A cysteine, flanked by a glycine and a serine in a loop just past the end of a helix, marked the site on our target, the putative aminoacrylate peracid reductase RutC. The binder was a nanobody. Nothing was measured in a lab: every structure was predicted, and every effect was judged from how the modelled interface scored.

Here is the target: MSQRTLISSGSPFEKTAGYSRAVVDGEFVHVSGTTGYDYSTMKMPEDVGAQVVNALETIKGALAEAGCSLLDVVRARYYVTDRNNVETVFAILGEYFGDIRPAATMVICDLIKDEMKVEIEVTARTV

And here is the starting nanobody: EVQLVESGGGLVQAGGSLRLSCVASGIDFDTSFSAWYRQPPGNERDWVATIDPFDTYYADSVKGRFTVSRDNAKNTLYLQMNSLEPEDTATYYCWDRRHNIWGQGTLVTVSS

Predicted starting complex, target first:
Amino acid sequence: MSQRTLISSGSPFEKTAGYSRAVVDGEFVHVSGTTGYDYSTMKMPEDVGAQVVNALETIKGALAEAGCSLLDVVRARYYVTDRNNVETVFAILGEYFGDIRPAATMVICDLIKDEMKVEIEVTARTV
Amino acid sequence: EVQLVESGGGLVQAGGSLRLSCVASGIDFDTSFSAWYRQPPGNERDWVATIDPFDTYYADSVKGRFTVSRDNAKNTLYLQMNSLEPEDTATYYCWDRRHNIWGQGTLVTVSS
Repeated sequence: MSQRTLISSGSPFEKTAGYSRAVVDGEFVHVSGTTGYDYSTMKMPEDVGAQVVNALETIKGALAEAGCSLLDVVRARYYVTDRNNVETVFAILGEYFGDIRPAATMVICDLIKDEMKVEIEVTARTV
Repeated sequence: EVQLVESGGGLVQAGGSLRLSCVASGIDFDTSFSAWYRQPPGNERDWVATIDPFDTYYADSVKGRFTVSRDNAKNTLYLQMNSLEPEDTATYYCWDRRHNIWGQGTLVTVSS
């Protein structure tokens, strides 16, 4: 029976809420919803574009630690708080995923803190 | 024979630089994913850097100091290590994910 590998990004919420940044389980890597914090400083930029970049760079690190990369992402979900931000978010997602093209969903919804404008979760499949 | 051979390690003073190489023979490197890991003395193997066709990825502890690159014609993966610190002391390994093979490692020792 293979064991699951748990990956941390250093967020204090992981311990508090009982979750991991990512879970490696067989051929799949499940990356938790990730917001735009810079986890080294715990600062959230005001700009939604900067939040998307921070979230994706955090996700990239978690995937790489799990032995995979954005090329392995097959499923993505995007949670955006304001319809007026969608075009900015799309532009940056296109820069990261334009050649990868995972199956994706985007919805407009609230997030758990007022400063959070975007949250991203992905699932990767390793070879 | 299929193998990965790391080289370029050695003793260097803090603040110095080294360039590691990993040459694959018997296989071509997986161009969709190539990575460096390191194992500090008495510790587990840690991820260091990854390169794929679009981007490079770095552990927080090495960002801004290390650069991963690849020369496909030479079937070689590189790690340029600048501003070395004693905490970078480790055996450095490359990993071919497709075939799930590791090299023998090359030792880097950074003295203060």

Numbering runs straight along each chain, with no antibody scheme. At the outset, the binder's CDR1 lay against that cysteine, Cys68, while CDR2 stretched from the target's Lys60 to its Leu71. The binder's framework Trp47 leaned on the target's Ala64 and Glu65, and Arg97 reached in from CDR3. Each step mutated the running best, initially this design.

The F33M+D52S variant came first, and it was predicted to be the weaker binder. In CDR1, Phe33 had rested on the target's Gly67 and Cys68, while Asp52 in CDR2 had hydrogen-bonded to its Ser69 and touched Leu71. With a flexible methionine and a shorter, uncharged serine, the nanobody could not be placed reliably. Either mutation might have been responsible.

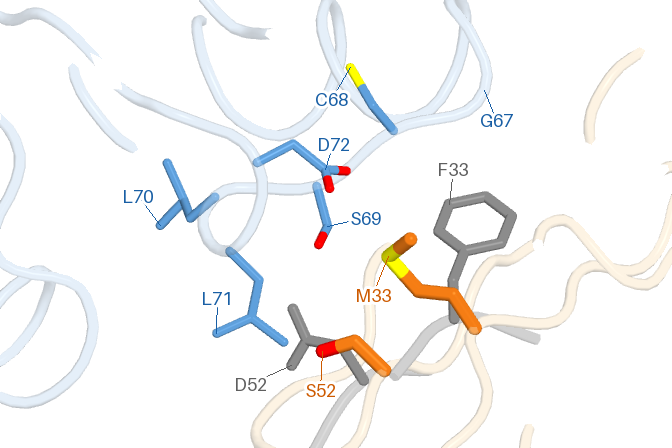
F33M+D52S overlaid on the earlier pose near the target's Gly67 to Asp72, with old side chains gray, new ones orange and target residues blue. These views use one predicted model apiece and draw its polar contacts as dashes; the discussion ignores those that don't recur across predictions.

Where F54I+Y57T was made, both in CDR2, predicted affinity was roughly preserved. Isoleucine kept Phe54's contact with the target's Leu71 but no longer reached Asp99. Tyr57 had lain across the target's Lys60, Ala64 and Ser69, hydrogen-bonding to the backbone of Leu70, whereas threonine met only Lys60. The contacts don't explain why this cost so little. The starting design stayed.

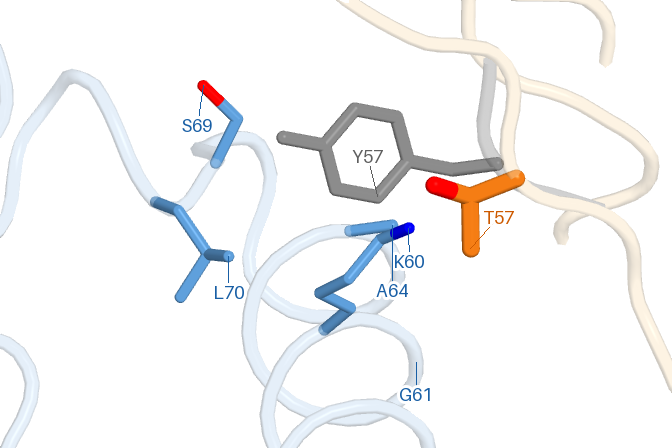
Y57T beside the target's Lys60, Ala64, Ser69 and Leu70.

As for T31K, in CDR1, the model had it binding more loosely. Thr31 had made no lasting contact with the target, yet with lysine there, no dependable pose emerged. The added charge or a change in loop shape may have mattered, but that is a guess.

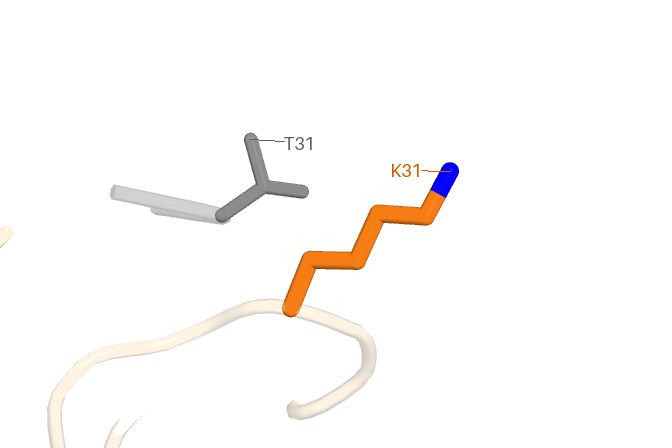
T31K, with no target residue near enough to be drawn.

Basically, F33L+Y57F left predicted binding where it was. Leucine still covered the target's Gly67 and Cys68. Phenylalanine, lacking the hydroxyl, lost the bond to Leu70 and settled against Lys60, Gly61 and Ala64. The binder's Asp52 and Pro53 let go of the target, but its Thr50 and Arg97 found backbone hydrogen bonds at Ala64 and Thr126, respectively. Gains apparently offset losses, and the variant was not kept.

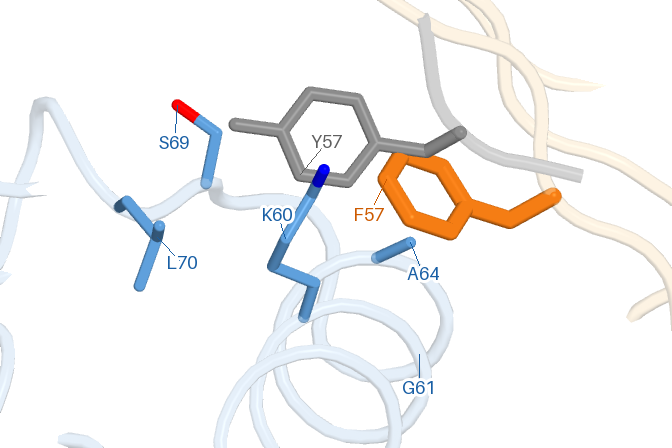
Y57F beside the target's Lys60, Gly61, Ala64 and Leu70.

Under S32D+P53M, modelled binding was better, and this became the running best. Position 32 in CDR1 only grazed the target's Leu71 before and after, and methionine in CDR2 touched it less than proline had. Meanwhile, the binder's Asp55 no longer sat close to the target's Glu57. Easing that repulsion may have helped, though neither mutation could be credited separately.

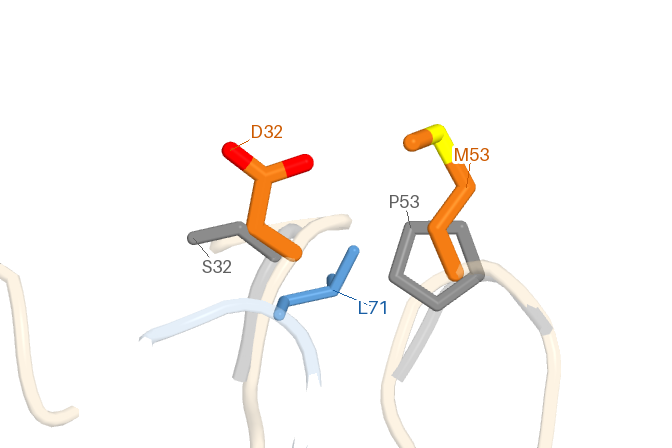
S32D+P53M near the target's Leu71.

The Y57L variant was built from this new running best, and was predicted to be a far weaker binder. Leucine offered neither the flat ring that had spanned the target's Lys60, Ala64 and Ser69 nor the hydroxyl to reach Leu70, and the model found no convincing arrangement. Hydrophobicity alone seemed insufficient here.

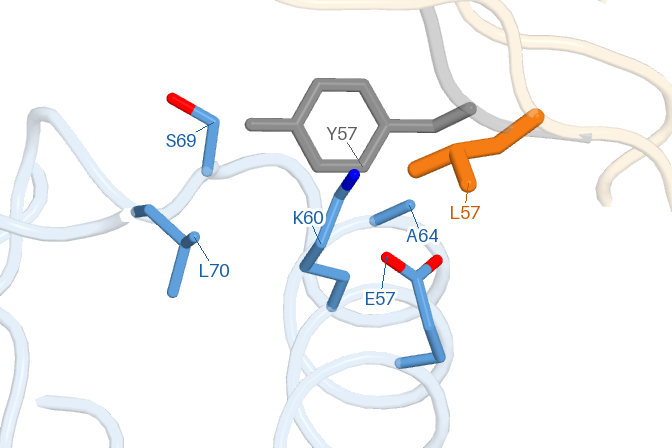
Y57L with the target's Lys60, Ala64, Ser69 and Leu70.

Where F33L+R97Y was made, computed affinity fell steeply. Phe33 had been covering the target's Gly67, Cys68 and Ser69. Arg97 had formed a salt bridge with its Asp72 and a hydrogen bond to the Gly67 backbone. The variant's placement was uncertain. Since leucine had been tolerated earlier, suspicion fell on tyrosine, which has no positive charge to offer Asp72.

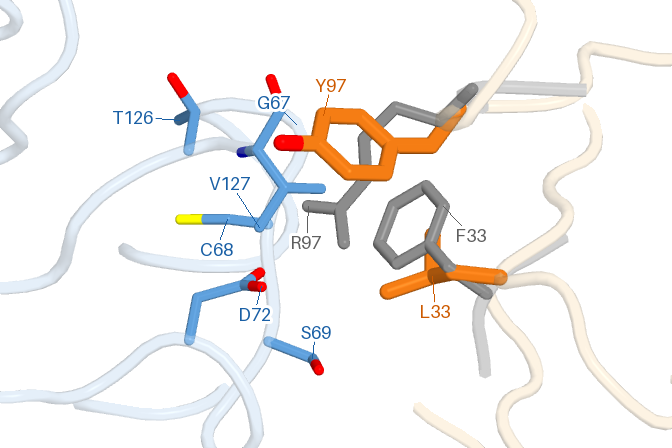
F33L+R97Y overlaid on the earlier pose by the target's Gly67, Cys68, Ser69 and Asp72.

With D32E+F33L, the nanobody was expected to bind much like the running best. Glutamate kept aspartate's charge and, like it, just brushed the target's Leu71. Leucine narrowed the contact at position 33 to Cys68, and the binder's Asp52 fitted less snugly against Ser69 while retaining its hydrogen bond. The larger ring looked dispensable, but the running best stood.

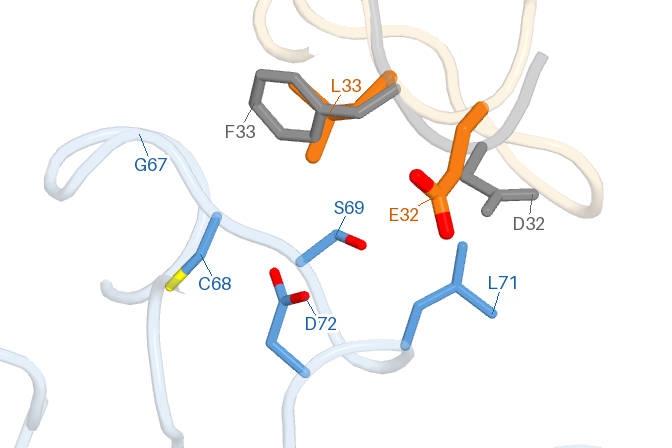
D32E+F33L near the target's Cys68, Ser69 and Leu71.

The next step, Y57E, pushed predicted binding sharply downward. One might have imagined glutamate pairing with the target's Lys60, but no trustworthy complex appeared. A charged side chain was probably a poor substitute for a ring lying over Ala64, and its carboxylate could not donate a hydrogen bond to the Leu70 backbone.

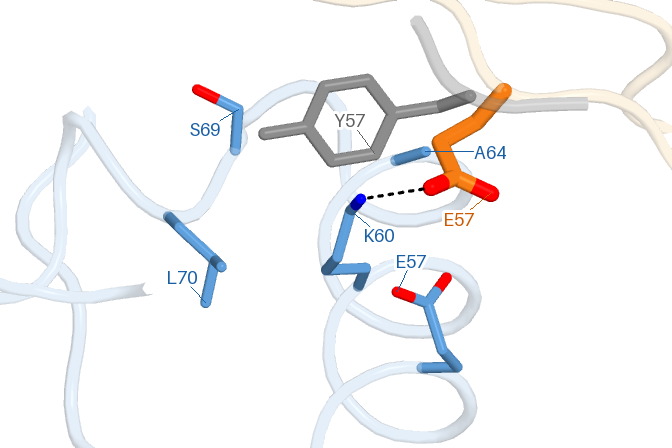
Y57E with the target's Glu57, Lys60, Ala64 and Leu70.

Under D52N+R97G, modelled binding was far worse. Asparagine preserved the shape of Asp52, the partner of the target's Ser69, but removed its charge. Glycine removed the entire side chain that had reached Asp72 and Gly67. The pose became unreliable, and although glycine was the more drastic change, the two effects could not be separated.

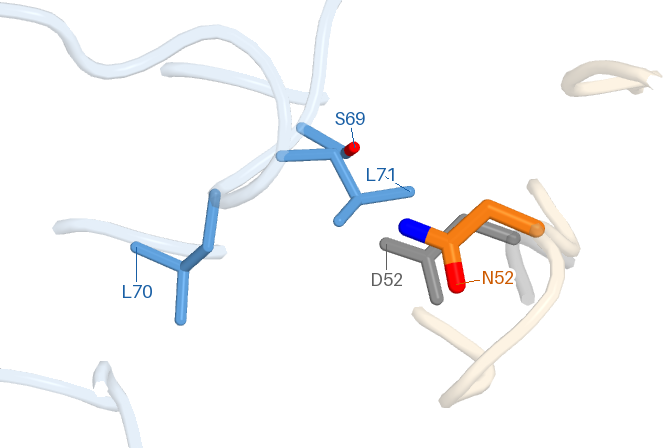
D52N overlaid on the earlier pose beside the target's Ser69, Leu70 and Leu71.

The F54I+Y57T variant was then rebuilt from the current running best, and was predicted to be the weaker binder. Isoleucine touched the target's Leu71 and Ile100, giving up Asp99. Threonine reached Lys60 and Ala64 but missed Ser69 and Leu70, and the binder's Asp52 again sat less closely against Ser69. A pair that had been neutral now carried a cost, so the surrounding sequence seemed to matter.

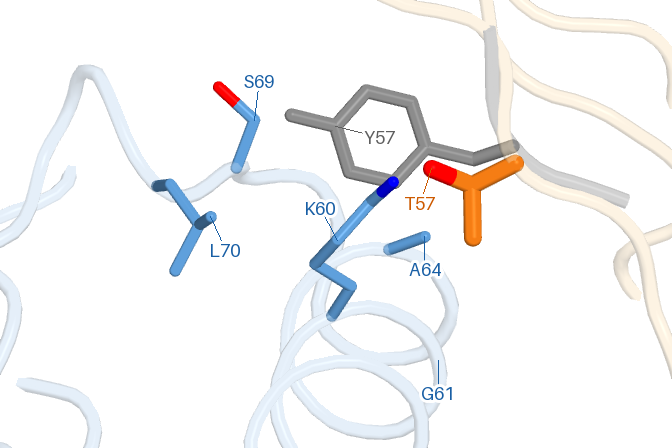
Y57T beside the target's Lys60, Ala64, Ser69 and Leu70.

Where D55F was made, in CDR2, predicted affinity climbed steeply, giving a new running best. Asp55 had formed a salt bridge with the target's Lys60. Phenylalanine gave that up and nestled against its Leu70 and Tyr96. The backbone of the binder's Thr56 now hydrogen-bonded to Lys60, while its Trp95 drew away from Gly67. Burying a ring against nonpolar side chains was presumably worth more than the salt bridge, particularly as Lys60 still had a partner.

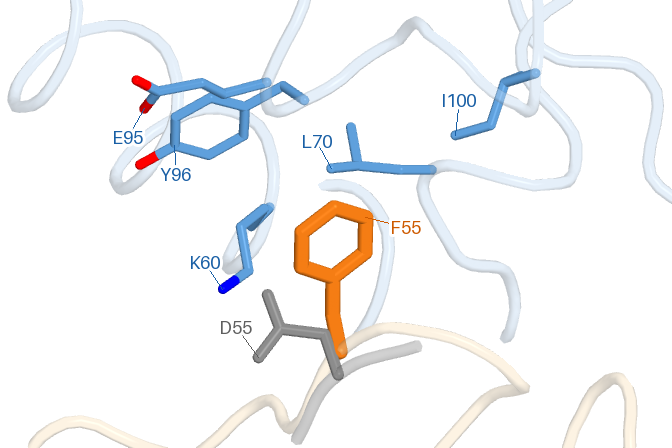
D55F among the target's Lys60, Leu70 and Tyr96.

As for T56E+R97M, it was predicted to bind far more loosely, with no credible pose. Thr56 had held the target's Lys60 through its backbone, which glutamate could in principle also do. Methionine had much of arginine's length but none of its charge for Asp72. That made R97M the likelier cause, though this remained an inference.

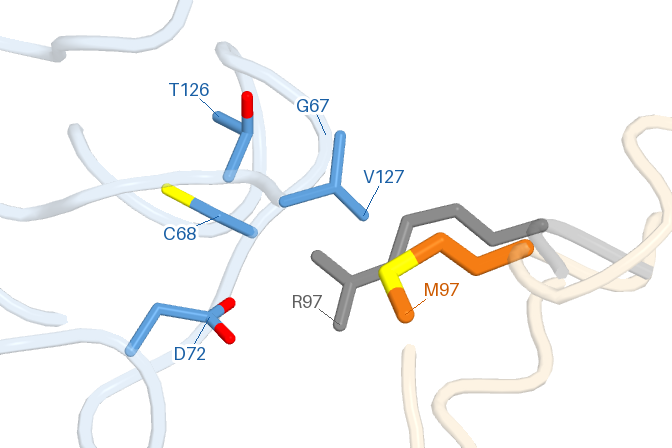
R97M overlaid on the earlier pose near the target's Gly67, Cys68 and Asp72.

Y57F by itself drove computed binding a long way down, and left the nanobody without a well-defined position. Only a hydroxyl had gone, the apparent donor to the target's Leu70 backbone, so that bond seemed important in this design. Remember, though, that phenylalanine had been tolerated alongside F33L in the starting design, where the interface rearranged.

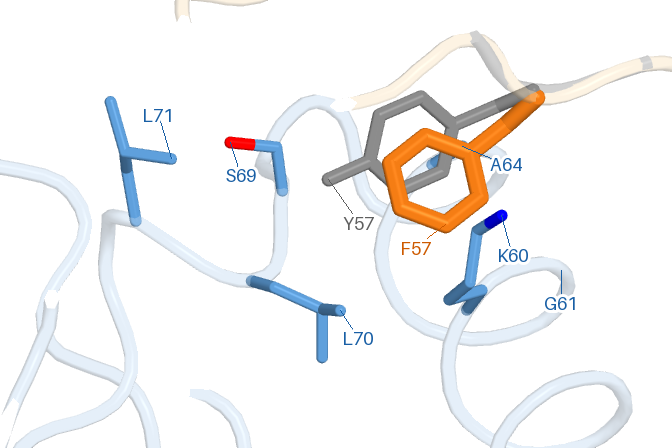
Y57F overlaid on the earlier pose by the target's Lys60, Ala64, Ser69 and Leu70.

Under F33L+F54I, predicted binding was better, and the pair was carried forward. Leucine confined itself to the target's Cys68, and isoleucine kept Leu71 while losing Asp99. The binder's Trp95 returned to Gly67, and its Arg97 lost the hydrogen bond there but kept the salt bridge. Two smaller side chains may have let the surfaces settle together, although the contacts gave no clear explanation.

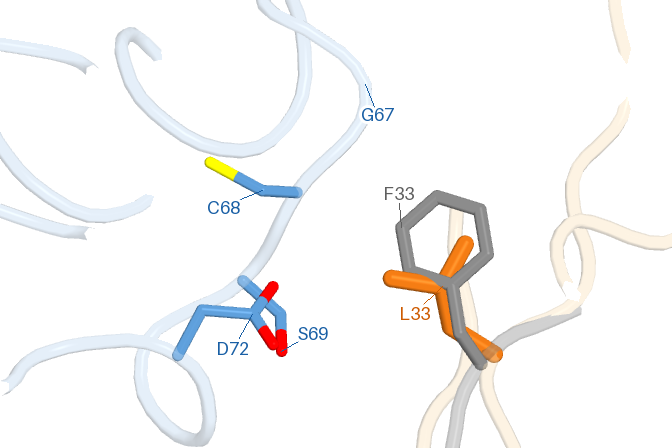
F33L beside the target's Gly67, Cys68 and Ser69.

The Y57G+R97F variant was built from that running best, and was predicted to be a far weaker binder. Glycine stripped away the ring and hydroxyl that had engaged the target from Lys60 to Leu70, and phenylalanine could not form the salt bridge to Asp72. No reliable complex emerged, and either loss might have been enough.

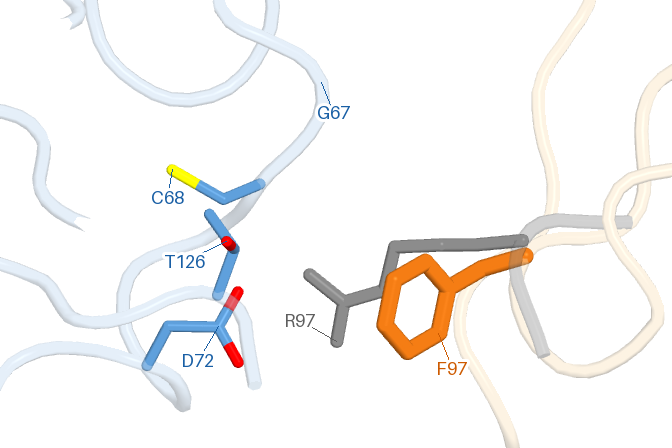
R97F overlaid on the earlier pose near the target's Gly67, Cys68 and Asp72.

So the best design overall carried S32D+F33L+P53M+F54I+D55F. It was predicted to bind far better than the start, with a confidently modelled interface.

Here is its sequence: EVQLVESGGGLVQAGGSLRLSCVASGIDFDTDLSAWYRQPPGNERDWVATIDMIFTYYADSVKGRFTVSRDNAKNTLYLQMNSLEPEDTATYYCWDRRHNIWGQGTLVTVSS

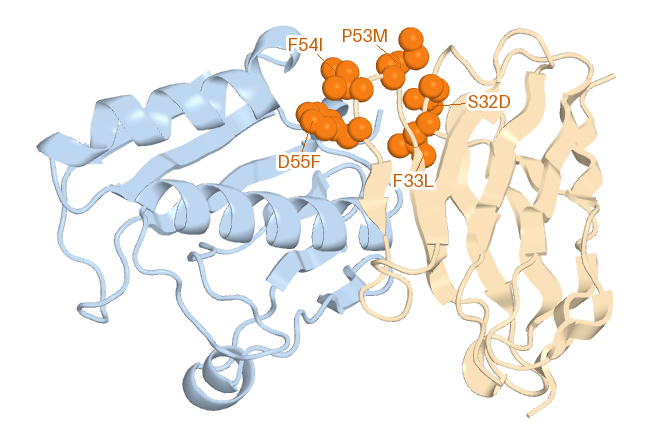
The final complex, with the target pale blue, the binder pale orange and side chains that differ from the start as orange spheres.

What, then, did this target want? The predictions favored an interface carried mainly by CDR2. At binder position 55, they preferred phenylalanine to aspartate, set against the target's Leu70, Tyr96 and Lys60, with the binder's Thr56 backbone holding that lysine. At 57, they favored tyrosine, its ring over Lys60 and Ala64 and its hydroxyl available to the Leu70 backbone. Medium-sized hydrophobic side chains sufficed at 33, against the target's Cys68, and at 53 and 54, against its Leu71. The binder's Trp47 and Trp95 completed the surface at Ala64, Glu65 and Gly67.

The predictions also favored keeping the binder's Arg97 for the target's Asp72, and its Asp52 for Ser69. Every variant that replaced either fared worse, though always with a second mutation present. The things to avoid were an uncharged residue at 97, a lysine at 31, and any replacement of Tyr57, where even the loss of a hydroxyl could undo the modelled complex.